# Side-chain swaps in a nanobody against a CBS domain protein

An aspartate, set directly after a glutamate in a helix, marks an acidic patch on the target, a CBS domain-containing protein from Candidatus Desantisbacteria. Nothing here was measured: all structures and outcomes came from computational prediction.

Target: MGGVISVHLDDLVRIVAQTLNQNRIHAVSVVTKDGAVVGVISEIDVIGAIDEDIDTLKAEDIMCSSCIRTITPQSPLIEAAKMMREIKCHRLLIMGEDAKDDVAVGVLSASDIVAEMAKNN

Starting nanobody: DVQLVESGGGLVHPGGSLRLSCAASGRGFIPGLMGWFRQAPGKDREFVAAIKMVSGRTYYADSVQGRFTISRDNDKNSVYLQMNSLKPEDTAVYYCAASPIGLRPRSEETYDYWGRGTQVTVSS

Residues are numbered sequentially along each chain, not by an antibody scheme. Every swap was made in the binder.

## Design 1: K52F

K52 lay in CDR2 of the starting nanobody, which could not be placed reliably on the target. Once K52F was made, the binder was predicted to grip more tightly. F52 rested against the target's E60 and D61, probably covering their short hydrocarbon segments with its flat ring. The swap was carried forward.

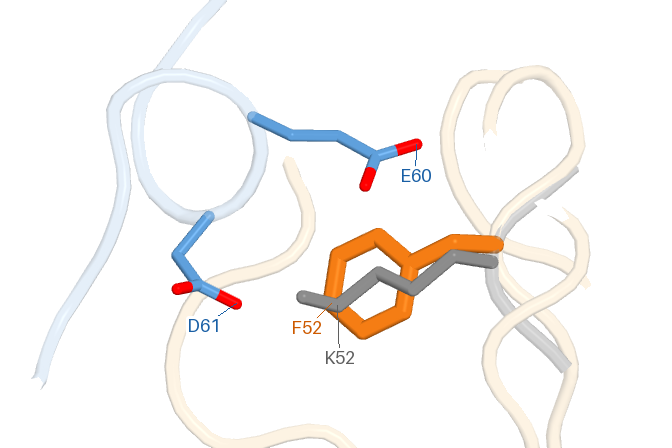
K52F beside target E60 and D61, with the old side chain gray, the new one orange and target residues blue. In every panel, a dashed line is a polar contact in that particular model; the discussion ignores those that don't recur across predictions.

## Design 2: R57A

Consider R57A, which removed a CDR2 arginine that formed salt bridges with the target's E60 and D61. Relative to the best design so far, predicted affinity was sharply lowered. No dependable binding position remained, suggesting that this charge pairing anchored the loop.

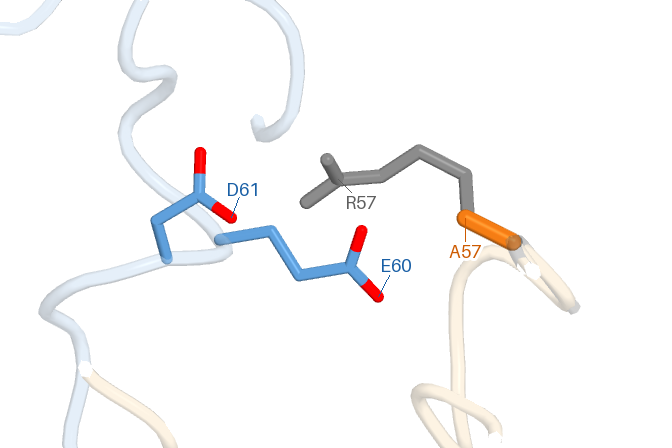
R57A overlaid on the earlier pose, with target E60 and D61.

## Design 3: L103V

In CDR3, L103 lay against the target's E52 and L57 and shared a backbone hydrogen bond with D61. The L103V variant was a weaker binder in the model. Valine kept the E52 and D61 contacts but lost L57, presumably being too short. A new contact between binder V54 and target M63 did not compensate.

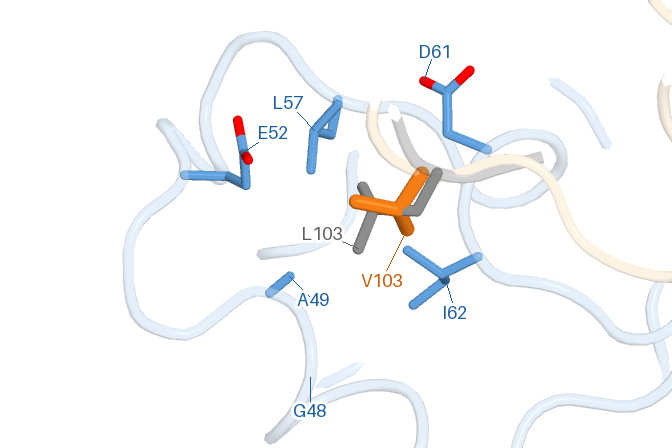
L103V near target E52, L57 and D61.

## Design 4: P31R/P100A

P31 in CDR1 grazed the target's S65 and S66, while P100 in CDR3 was bonded to S65 backbone to backbone. The prediction classed P31R/P100A as affinity-enhancing. A100 kept that bond, added hydrogen bonding to S65 and nestled against S66. R31 only brushed S65, and binder I30 lost its bond to S66. Unlike proline, alanine has a backbone NH to donate, which may have helped, but neither swap was tested alone. Both were carried forward.

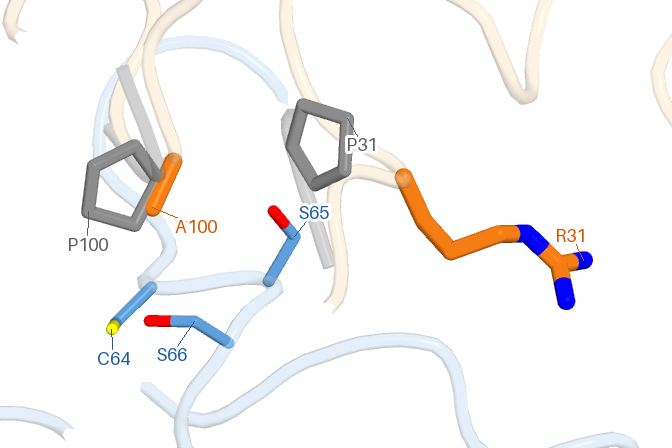
P31R/P100A beside target C64, S65 and S66.

## Design 5: A100S/L103R

A100 held the target's S65 and S66, and L103 touched E52, L57 and D61. Introducing A100S/L103R brought a decline in predicted binding. S100 reproduced alanine's contacts. R103 gained a salt bridge with target E52, a hydrogen bond to the G48 backbone and packing against G48 and I62, but left L57. The polar gains may not have repaid that hydrophobic loss, although the serine could also have contributed.

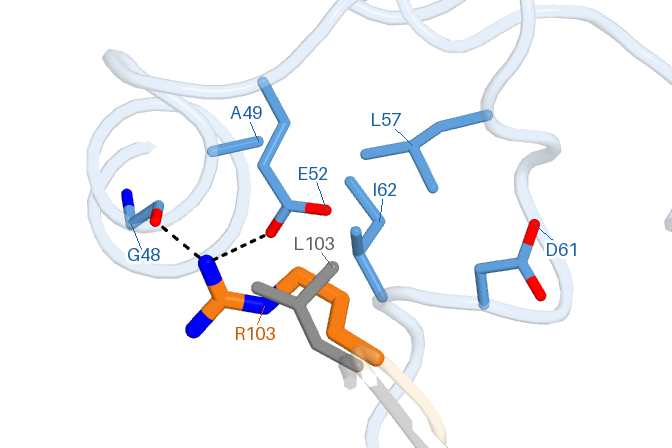
L103R near target G48, E52, L57 and I62.

## Design 6: G32Y

G32 in CDR1 hydrogen-bonded through its backbone to the target's S65. With G32Y, the binder was expected to bind worse. The bond disappeared and tyrosine made only glancing contact with S65, so a side chain here probably hindered the loop's close approach.

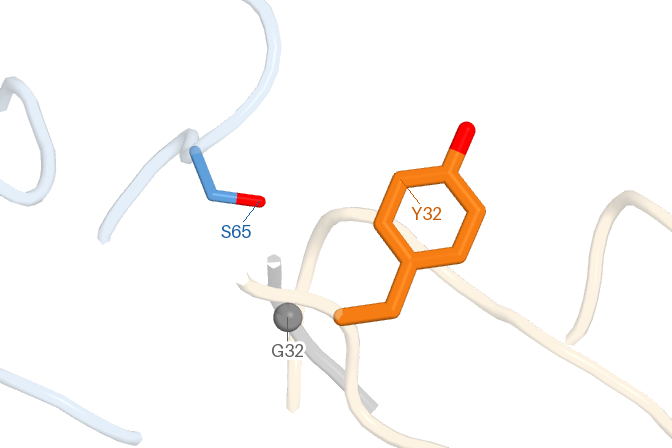
G32Y beside target S65.

## Design 7: F29I/V54N

F29 in CDR1 skimmed the target's S65, S66, I68 and R69, and V54 in CDR2 sat against V38 on a target strand. Once F29I/V54N was made, the modelled grip was far looser, and the complex could not be placed with confidence. Polar asparagine may have suited V38 poorly, or the ring of F29 may have supported its own loop.

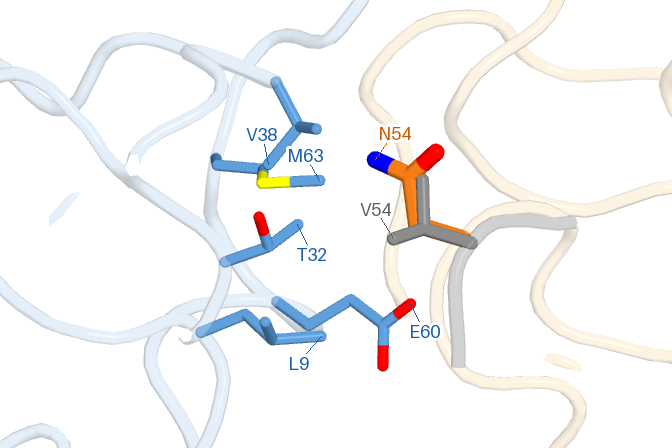
V54N overlaid on the earlier pose, near target L9, V38 and E60.

## Design 8: F52M

F52M replaced the ring lying on the target's E60 and D61. Predicted affinity fell steeply. Methionine touched only E60, and binder R57 lost its salt bridge to that residue. The rigid ring therefore seemed both to supply packing and to help position the arginine.

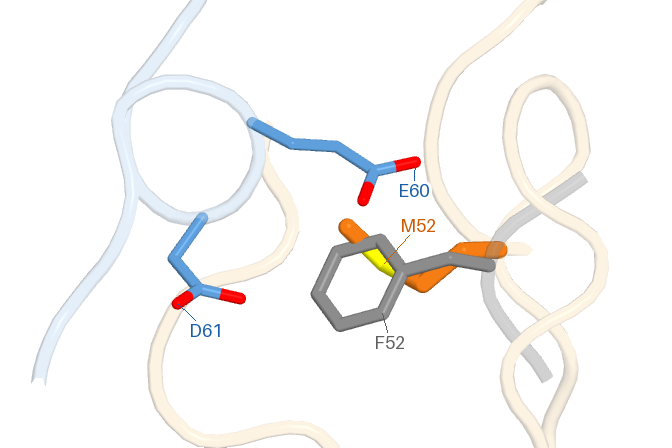
F52M beside target E60 and D61.

## Design 9: F29E/V54L

These swaps again replaced F29, at the edge of the target's serine loop, and V54, on target V38. The variant was computed to be a much weaker binder, with no trustworthy docking position. Leucine preserved hydrophobicity but changed shape, while glutamate brought negative charge toward an acidic target. Either could have been responsible.

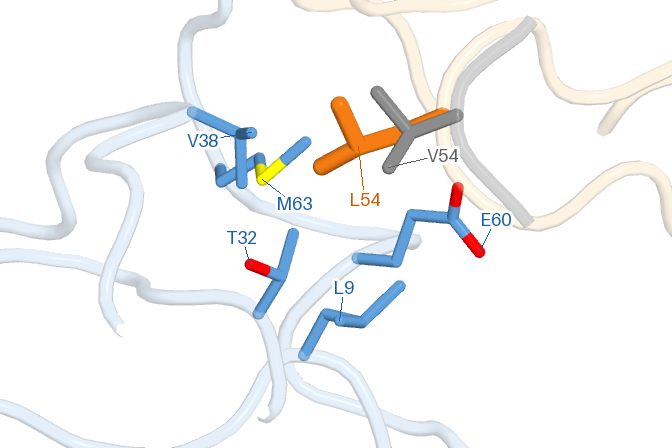
V54L overlaid on the earlier pose, near target L9, V38 and M63.

## Design 10: A100P/L103R

A100 adjoined the target's S65 and S66, and L103 packed against E52 and L57. A100P/L103R was classed as strongly affinity-reducing in the prediction. Proline retained alanine's contacts, so direct bonding did not explain a preference at position 100. R103 again paired with target E52 and left L57. Binder I101 also lost target I62, and G102 lost its backbone bond to D61, suggesting that CDR3 had shifted.

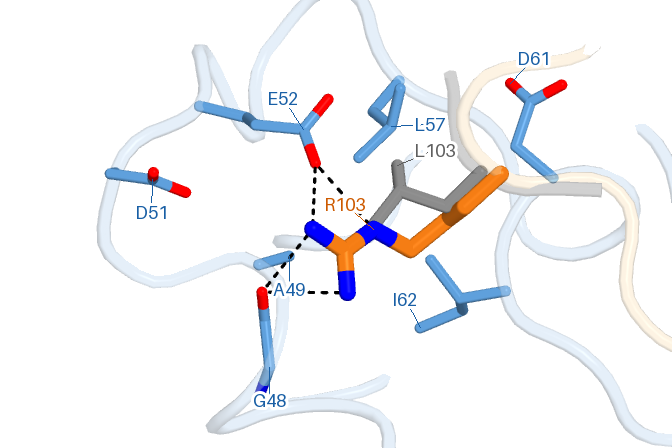
L103R near target G48, E52, D61 and I62.

## Design 11: F52W/R57K

F52 and R57 both engaged the target's E60 and D61, by packing and by charge respectively. Introducing F52W/R57K produced a large decline in modelled binding and left the binder's placement uncertain. An aromatic ring and a positive charge were not enough: tryptophan may have been too bulky, or lysine less able to span neighboring carboxylates.

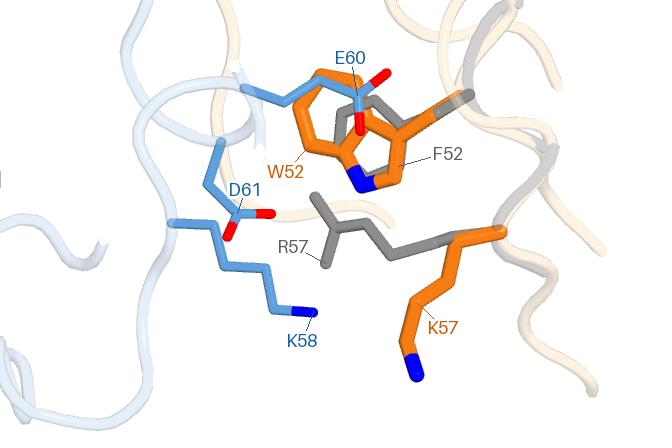
F52W/R57K overlaid on the earlier pose, with target K58, E60 and D61.

## Design 12: R31P/I101R

R31 lightly touched the target's S65, and I101 in CDR3 leaned on I62 and C64. With R31P/I101R, the binder was predicted to bind better. R101 kept C64, formed a salt bridge with D45 and hydrogen-bonded to the K88 backbone. P31 stayed peripheral, but binder I30 gained backbone bonds to target S65 and S66, as did V54 to E60. Arginine's reach plausibly helped, and proline may have steadied CDR1; their effects were not separated. Both were carried forward.

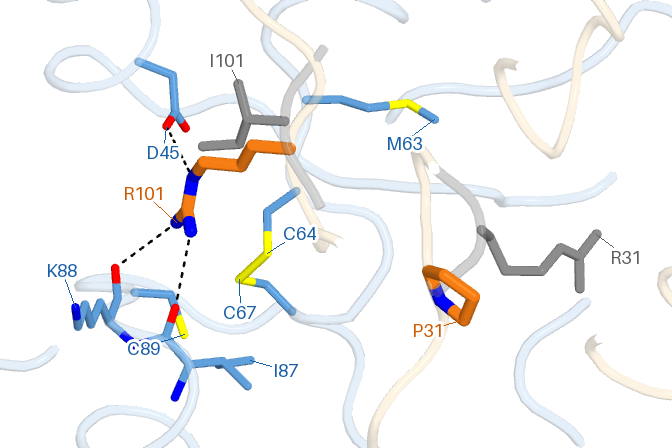
R31P/I101R with target D45, C64 and K88.

## Design 13: R57A

R57 still paired with the target's E60 and D61. Once R57A was made in this background, the predicted grip was far looser than that of the best design so far. Again no credible arrangement emerged, so the contacts gained elsewhere apparently could not replace this anchor.

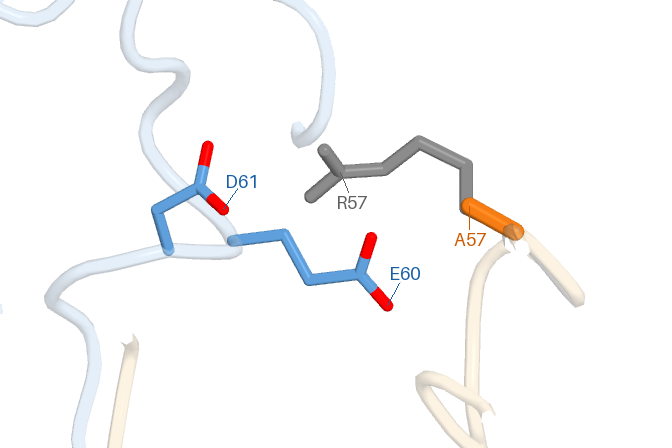
R57A overlaid on the preceding best pose, with target E60 and D61.

## Design 14: G32Q/F52H

Consider G32Q/F52H, which altered the glycine bonded to target S65 and the ring covering E60 and D61. Computed affinity was greatly lowered. Q32 bonded to the backbone of target M63 and S65, while H52 packed against E60 and bonded to D61. However, binder I30 and A100 lost backbone bonds to S65, V54 lost its bond to E60, and R57 came near the target's like-charged K58. The new side-chain bonds apparently came at the expense of the backbone fit.

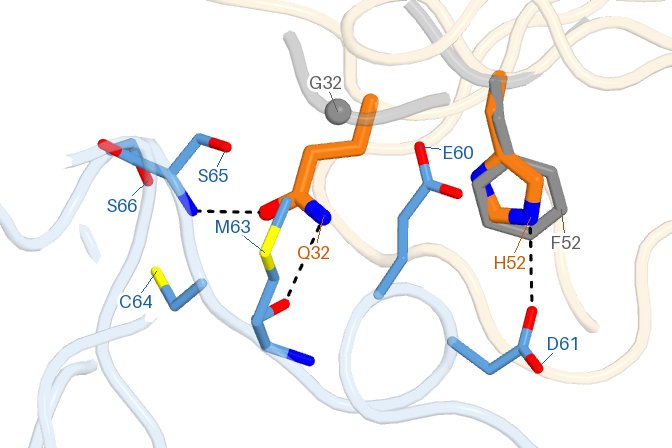
G32Q/F52H near target E60, D61, M63 and S65.

## Design 15: P31Y/L103V

P31 brushed the target's S65 and S66, and L103 now lay against A49, E52 and L57. The P31Y/L103V variant was a far weaker binder in the model. Tyrosine scarcely met S65, and valine exchanged A49 and L57 for I62. Backbone bonds from binder I30, V54 and A100 were also lost. Valine probably fell short as before, and tyrosine may have added to the disturbance.

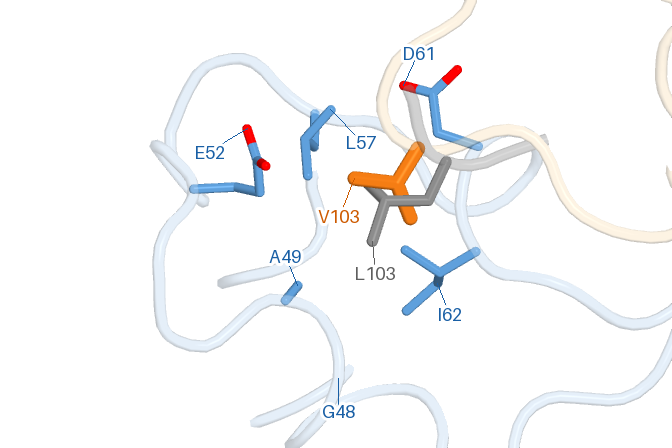
L103V near target A49, E52, L57 and I62.

## Design 16: R101W/L103N

R101 reached the target's D45, C64 and K88, while L103 covered A49, E52 and L57. R101W/L103N was predicted to be strongly affinity-reducing, and no reliable complex was obtained. Tryptophan could not form the salt bridge and asparagine offered little hydrophobic surface, so either change, or both, may have unseated CDR3.

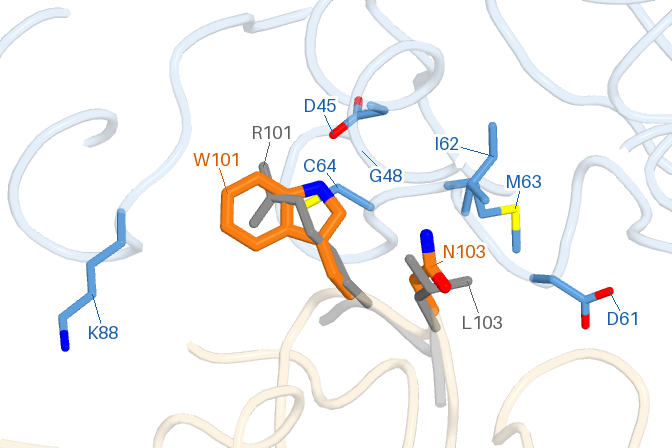
R101W/L103N overlaid on the earlier pose, near target D45, D61, C64 and K88.

## K52F/P100A/I101R

Design 12 was the best overall, carrying K52F/P100A/I101R with the original P31 restored. It was predicted to bind far better than the start, although its interface was modelled with only moderate confidence.

Final nanobody: DVQLVESGGGLVHPGGSLRLSCAASGRGFIPGLMGWFRQAPGKDREFVAAIFMVSGRTYYADSVQGRFTISRDNDKNSVYLQMNSLKPEDTAVYYCAASARGLRPRSEETYDYWGRGTQVTVSS

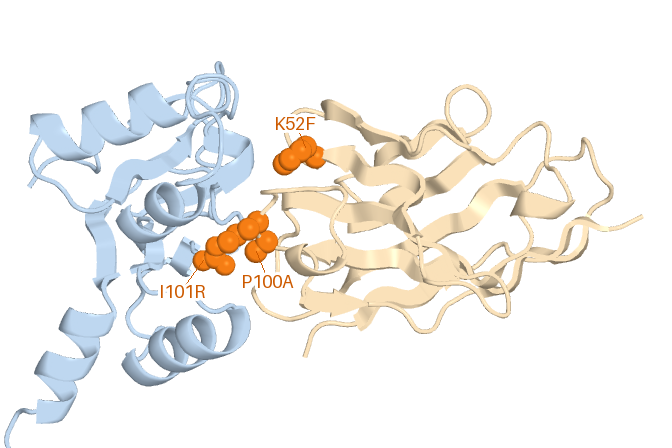
The final complex, with the target pale blue, the binder pale orange and side chains differing from the start as orange spheres.

## What the target wants from a binder

The predictions favored arginines facing the target's acidic residues. Binder R57, paired with E60 and D61, had the clearest support, with phenylalanine at 52 packing beside it. In CDR3, R101 reached target D45, and R104, which was never varied, paired with E52.

Hydrophobic contacts appeared to need the right length. Leucine was favored at binder position 103, where it reached target A49 and L57. V54 lay on target L9 and V38, though it was only ever replaced together with F29. Backbone bonds completed the fit: binder I30, G32 and A100 met target S65, while G102 and L103 met D61. Glycine at 32 and, less certainly, alanine at 100 suited that close approach.

The predictions argued against removing R57, replacing F52 with a flexible or charged chain, shortening L103 or adding bulk at 32. They also disfavored designs that gained polar side-chain contacts while giving up existing packing or backbone bonds.